Engineer: This site on an acetyltransferase-like protein from Deinococcus mixes exposed hydrophobic side chains and backbone with acidic strands and a basic stretch of helix. How does an antibody Fv satisfy them all?

The target is: MTGDLQVRNDAAQSRYELTQGGEVLGYAEYEAQGDTLDFTHTQVSEEHQGEGLGERLVRGALDDVRAQGQKVIASCPFVGSFIRKHAEYGDLLA

The starting Fv is: VH: EVQLVQSGAEVKKPGSSVKVSCKASGYNFIGTNSHWVRQAPGQSLEWIGYIKPISGKTDYNQKFKNRATLTVDNPTNTAYMELSSLRSEDTAFYYCVNGIVDLEYWGQGTLVTVSS VL: DIQLTQSPSTLSASVGDRVTITCRASESLSENGENFLTWFQQKPGKAPKLLMYAADELESGVPSRFSGSGSGTEFTLTISSLQPDDFATYYCQQYYSHPYSFGQGTKVEVK

Co-folded model of the target and the binder:
């Protein structure tokens, strides 16, 4: 189950998606403002709550933001808490 | 070191307006959202609203939507809260509050006293 | 709008006591395995000070005698051995949805 999880940016829908075998298990929505992504909402499917998938999703999204040379605003409280808990992502704040 | 420094205390008459300033230093002003909270003497805290410095977008507690105006001046890292049509029940300490975790860093507070 | 109710409203305690404060929310504050609840400490004439976020994540510099627990609609702040510096008013606050809201406060005072 967890071995084929992937985090991908669906720029057309302005969201990162956590997928498994093509199924979307959760997403992190953003509003793009230049090279800055303002994360506004994070949702993991109800049947997968409590499995750490939200953290897996946000970690994958922020790793991609870094790889793209972009910056972040954490309007979503879940993303804000994640960055506070994982200081290595603090440098991504716009 | 994170600092939020607010303008000084104000004494106002009913029906007037007040504008409180909040100058930020020691953190990424653009990368965080600016919140305002008030506290009447001896009472609990009340969220007024916030403004996103990067876009200028705001959201207000409905209680204040027609009277409160939040603005920012990004070059000076300064947030402003204006409250109009003041009433005696608006007498309170007004705080600016910021942080990656919302409401993390607080200004010193600005007492606004509304009396005739 | 989400209402927060704290109990007790006032608590008399002595140095060394274990102190427990409860915060009850009108709606769940849990989503994505996260609890969107903050605890603040406030002393007279001062701005509130953040103690912990996410219900149980201690802010840097907060003594380990403070701890938090709970999920859904019921949350608890515990001080394991009350110290003189801990006499203050404590507020819970939800950041799950706008408008953000606060509990009515719990004043911890010397017995």

Analyst: Initially, VH lies against the strands and the target's C-terminus, VL covers target P77 and F78, and both reach target R84. Numbering is sequential along each chain, not an antibody scheme. All structures and binding effects here are computed, and none is measured.

Engineer: VL F36, in CDR-L1, rests against target P77 and F78. Does F36L reduce the binder's predicted hold?

Analyst: No, the predicted hold becomes firmer, and this candidate becomes the reference. Leucine keeps only P77, while VL E57 gains a salt bridge to target K85 and VL N32 loses its hydrogen bonds to target Q49. A smaller hydrophobic side chain may let the loop settle more easily.

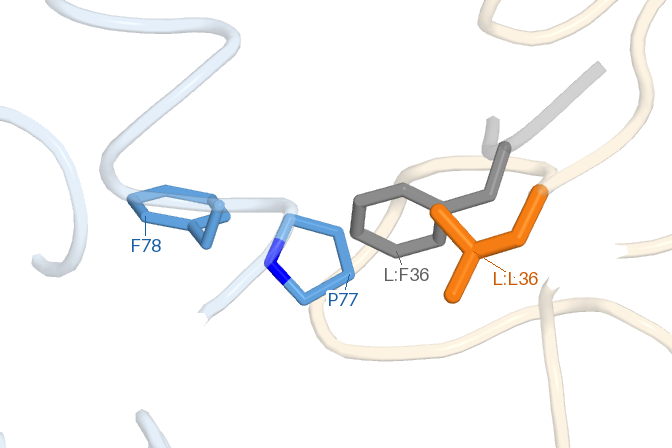
VL F36L beside target P77 and F78, with the old side chain gray, the new one orange and target residues blue. Here and below, any dashes link polar atoms that lie close in one sampled model; only those that persist from model to model count as bonds in the text.

Engineer: VL N32 hydrogen-bonds to the backbone of target T42 and V44 and contacts F78. Does N32H bring stronger modelled binding than the reference?

Analyst: No, predicted binding weakens. Histidine lies against target T42, Q43, V44 and F78 but loses the V44 hydrogen bond. Its rigid ring may fit this strand edge less comfortably.

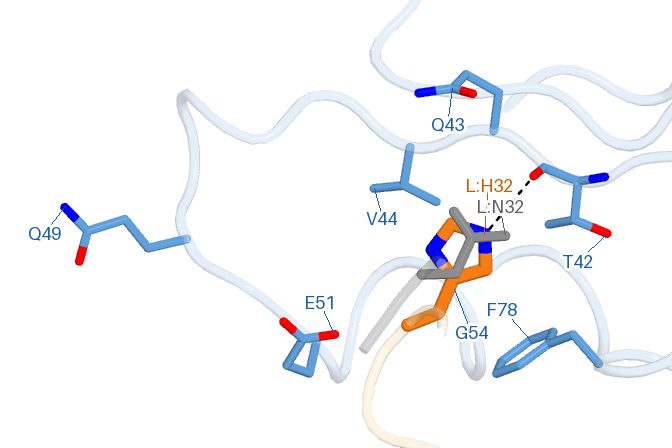
VL N32H near target T42, Q43, V44 and F78.

Engineer: VL Y53, a framework residue, leans on target R84. Is Y53D predicted to bind more weakly or more strongly?

Analyst: Much more weakly, most likely, although aspartate forms a salt bridge with R84. An exposed charge pair probably cannot replace a broad aromatic face against arginine. Several VH contacts also shift.

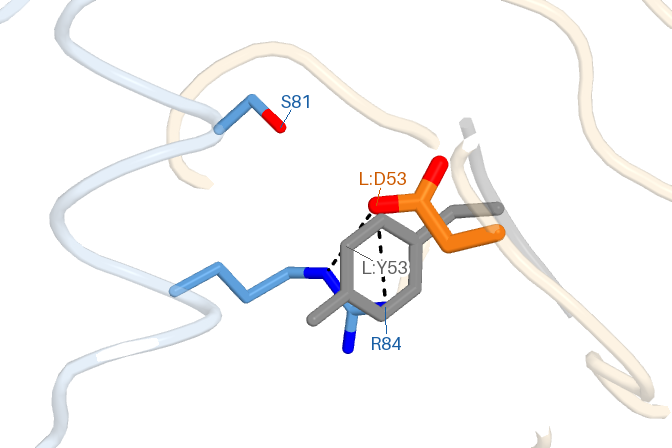
VL Y53D near target S81 and R84, with the old binder laid onto the new pose.

Engineer: VL E59, in CDR-L2, has a salt bridge to target R84. Is E59Y expected to loosen the hold?

Analyst: No, the modelled hold is about the same, so the reference stays. Tyrosine only grazes R84. That bridge seems dispensable, perhaps because VH E104 also pairs with the arginine.

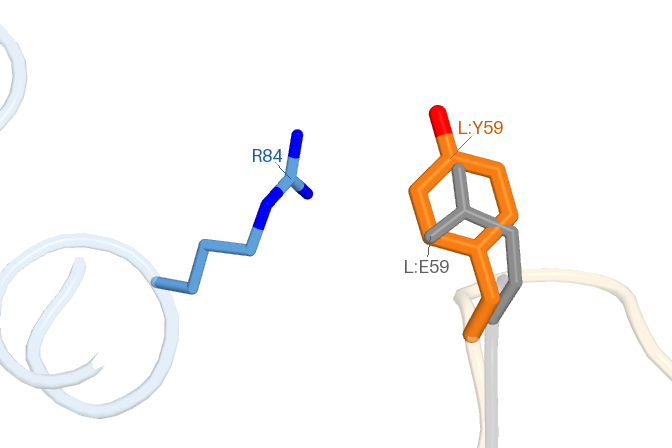
VL E59Y beside target R84.

Engineer: VH N28 contacts target A94 and hydrogen-bonds to its backbone, and VL E31 brushes target H41 and T42. Do VH N28I and VL E31H strengthen computed binding?

Analyst: No, binding is expected to weaken. Isoleucine keeps the A94 contact without the hydrogen bond, while histidine gains one to the T42 backbone. The trade may be unfavorable, but either substitution could be responsible.

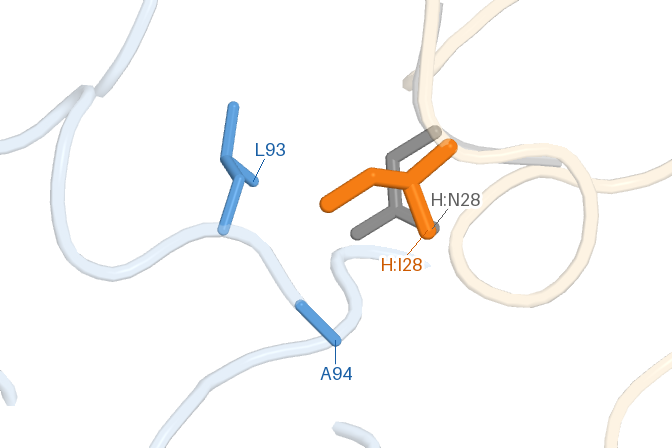
VH N28I beside target L93 and A94.

Engineer: VH S55 skims target Q33, and VH D102 has no lasting target contact. With VH S55N, VH D102G and VL E31L together, is the candidate expected to bind more weakly or more strongly?

Analyst: More strongly, most likely, and all three enter the reference. VH N55 still skims Q33, VH G102 stays out of contact, and VL L31 lightly touches target T42, Q43 and F78. VL N32 and E34 gain packing nearby. Removing two acids may ease the approach to a largely acidic target, though no single substitution can take the credit.

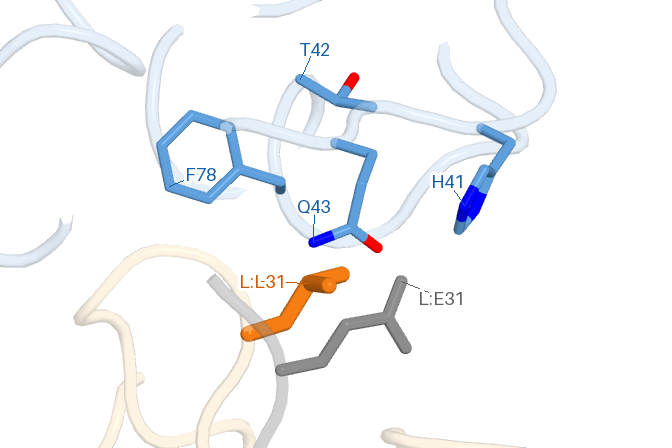
VL E31L near target H41, T42, Q43 and F78.

Engineer: VH N33, in CDR-H1, hydrogen-bonds to target S75. Do VH N33D and VL L31H, replacing that lightly touching leucine, reduce the modelled hold?

Analyst: Yes, the predicted hold is reduced. Aspartate loses the S75 bond, possibly because it lacks asparagine's donor group. Histidine again bonds to the target T42 backbone, and again that is not enough to lift the candidate.

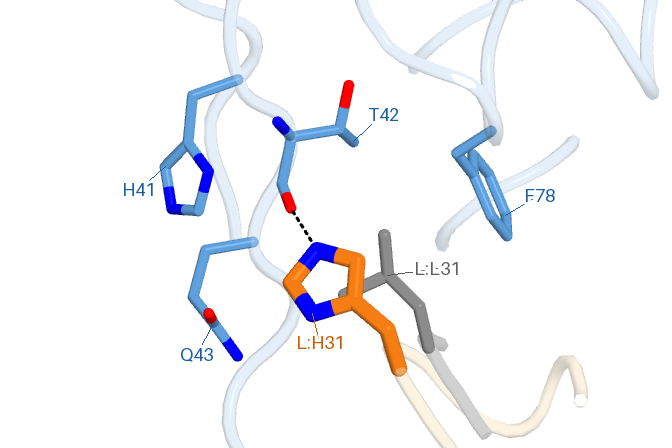
VL L31H near target H41, T42, Q43 and F78.

Engineer: In CDR-H3, VH I100 contacts target G80, I83 and L93, VH V101 contacts S81 and R84, and VH E104 forms a salt bridge with R84. Do I100R, V101E and E104Y bring stronger predicted binding?

Analyst: No, computed binding weakens sharply. VH R100 keeps only L93, VH E101 takes over the bridge, and VH Y104 lies against R84. Putting charges where two hydrophobic side chains meet the helix probably costs both packing and desolvation.

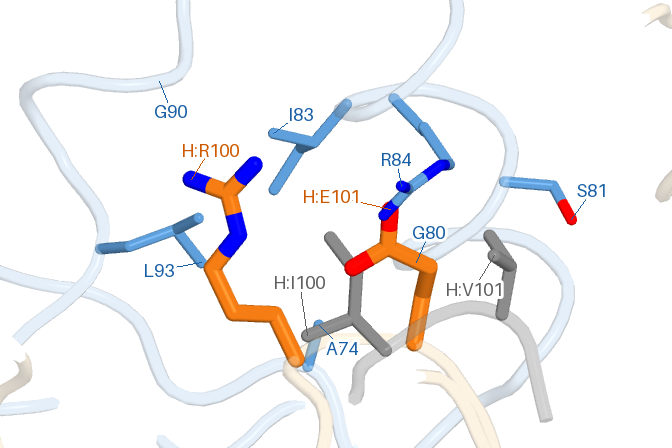
VH I100R and V101E among target G80, S81, I83, R84 and L93.

Engineer: VH Y105 just reaches target R84. Combined with VL N32A at the strand edge and VL Y53S beside R84, is VH Y105L predicted to bind more weakly or more strongly?

Analyst: More weakly, most likely. Leucine leaves the target. Alanine still touches target V44 and F78 but loses both backbone hydrogen bonds, and serine swaps packing for a hydrogen bond to R84. All three are smaller, so lost coverage is a plausible cause.

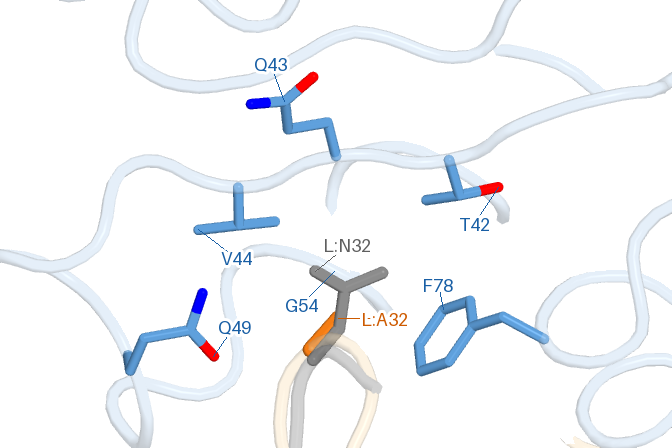
VL N32A near target T42, Q43, V44 and F78.

Engineer: VL L31 still sits lightly by target T42, Q43 and F78, and VL Y53 against R84. Do L31D and Y53H loosen the computed hold?

Analyst: Yes, greatly, in the prediction. Aspartate only grazes T42, and VL N32 and E34 lose packing. Histidine retains contact with R84, but may be a poorer partner for it than tyrosine. Returning an acid to VL position 31 could also contribute.

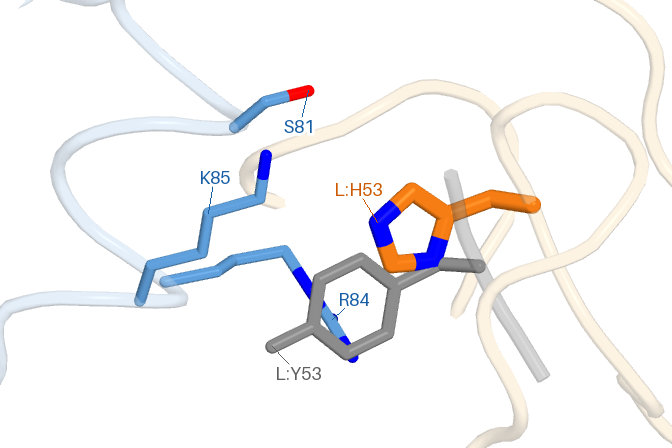
VL Y53H near target S81, R84 and K85.

Engineer: VL E34 contacts target F78, hydrogen-bonds to S81 and pairs with K85. Is VL E34W expected to strengthen binding, along with VL L31Y and VH N55H at two positions of faint contact?

Analyst: No, predicted binding is far weaker. The complex cannot be placed reliably, so its contacts explain nothing. Tryptophan cannot make the salt bridge, and two new aromatics might crowd CDR-L1, but that is conjecture.

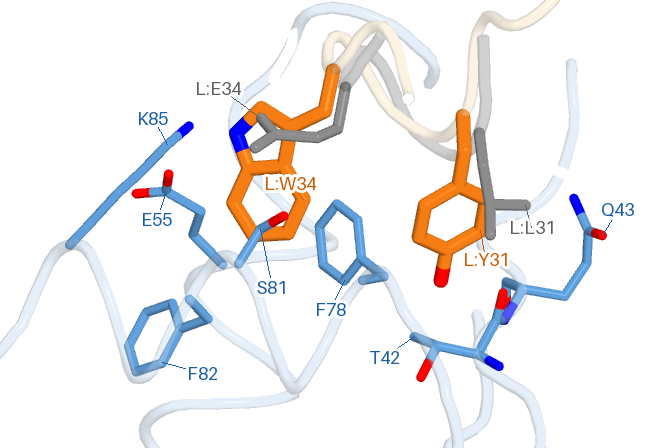
VL E34W and L31Y laid onto the earlier design's pose, near target T42, F78, S81 and K85.

Engineer: VH G31 brushes target I73 and A94, while VL E57 and E59 pair with target K85 and R84. Is a candidate with VH G31P, VL E57P and VL E59T expected to bind more weakly or more strongly?

Analyst: More weakly, most likely. VH P31 gains contact with target L93 and A94, but both VL positions disengage, and VH N33 loses its bond to target S75. Since E59 is replaceable on its own, I suspect the lost K85 bridge or the backbone constraints of proline.

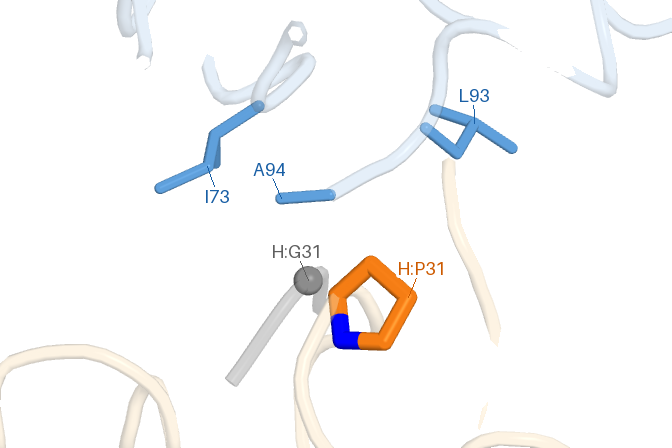
VH G31P near target I73, L93 and A94.

Engineer: Does VH G31V reduce the predicted hold when joined by VL L31M and N32M, which replace the leucine near target F78 and the asparagine bonded to the strand?

Analyst: No, the computed hold is roughly unchanged, and the reference stays. Valine meets target I73, VL M31 meets P77 and F78, and VL M32 lies along T42, Q43, V44 and F78. The added nonpolar contact may offset the lost hydrogen bonds.

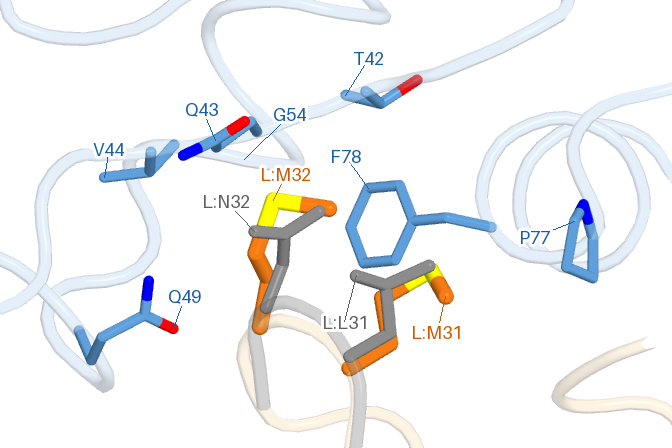
VL N32M and L31M near target T42, Q43, V44, P77 and F78.

Engineer: In CDR-H2, VH K52 pairs with target D38, and VH K57 just reaches target E31. Do K52E and K57Q bring stronger computed binding, with VH G31T near target I73?

Analyst: No, modelled binding weakens greatly. VH E52 puts a negative charge beside D38, glutamine drifts clear, and threonine only skims target I73 and L93. Turning attraction into repulsion is the likeliest cause, though it is not isolated.

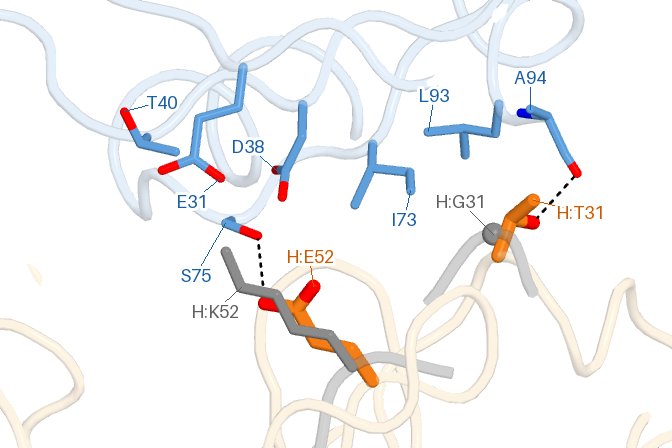
VH K52E and G31T near target E31, D38, I73 and L93.

Engineer: In CDR-L3, VL Y95 contacts target P77 and hydrogen-bonds to S81, while VL Y100 has no lasting contact. Is Y95S with Y100W predicted to bind more weakly or more strongly?

Analyst: More strongly, most likely, and both join the reference. Serine keeps P77 but loses the hydrogen bond, and tryptophan just reaches P77. Redistributing bulk may improve the fit, but the contacts do not clearly explain the gain.

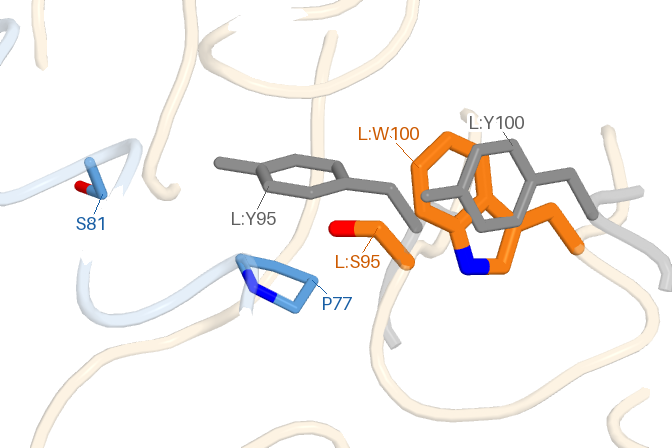
VL Y95S and Y100W near target P77 and S81.

Engineer: VL S95 now touches target P77, while VH T32 and VL Y96 make no stable target contact. Does restoring tyrosine with VL S95Y, alongside VH T32S and VL Y96L, loosen the modelled hold?

Analyst: No, the predicted hold is about equal, so the reference stands. Tyrosine regains its bond to target S81 as VL E34 loses its own. Leucine grazes P77, and VH S32 stays clear. Either residue seems acceptable at VL position 95 in this setting.

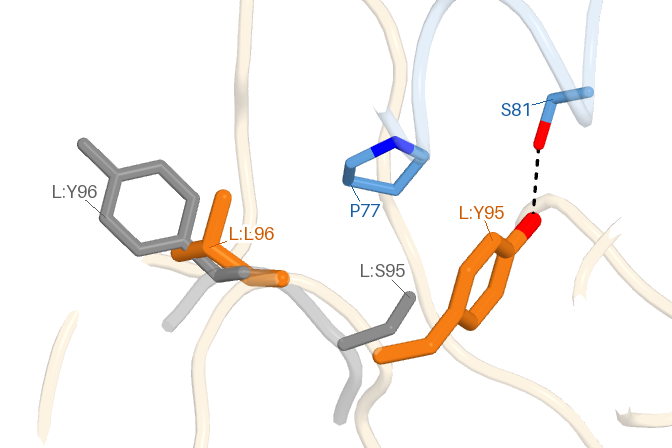
VL S95Y and Y96L near target P77 and S81.

Engineer: Which design is best overall?

Analyst: The one carrying VH S55N and D102G with VL E31L, F36L, Y95S and Y100W. Its interface is confidently modelled, and it is predicted to bind far better than the start.

Its sequence is: VH: EVQLVQSGAEVKKPGSSVKVSCKASGYNFIGTNSHWVRQAPGQSLEWIGYIKPINGKTDYNQKFKNRATLTVDNPTNTAYMELSSLRSEDTAFYYCVNGIVGLEYWGQGTLVTVSS VL: DIQLTQSPSTLSASVGDRVTITCRASESLSLNGENLLTWFQQKPGKAPKLLMYAADELESGVPSRFSGSGSGTEFTLTISSLQPDDFATYYCQQSYSHPWSFGQGTKVEVK

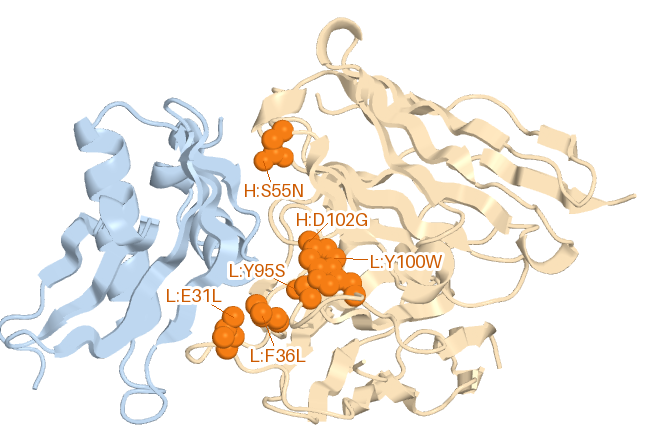
The final complex, with the target pale blue, the binder pale orange and side chains that differ from the start as orange spheres.

Engineer: What does this target want from a binder?

Analyst: The predictions favor matching each patch, though much of the evidence comes from combined substitutions. Target E31 and D38 suit lysines at VH 52 and 57. Target R84 suits tyrosine at VL 53 and an acid at VH 104, with hydrophobic VH I100 and V101 alongside. Target K85 suits glutamates at VL 34 and 57.

Around target P77 and F78, they favor leucine at VL 36, a nonpolar side chain at VL 31 and tryptophan at VL 100 paired with serine at VL 95. Asparagines at VH 28, VH 33 and VL 32 supply hydrogen bonds to target A94, S75 and the T42 to V44 strand edge, although methionine can serve at VL 32 in combination.

They disfavor an acid facing target D38, charges at VH 100 and 101, histidine at VL 32, and bulky aromatics at VL 31 and 34 together. Avoid trading VL Y53 for a small polar residue, even one that gains a salt bridge or hydrogen bond.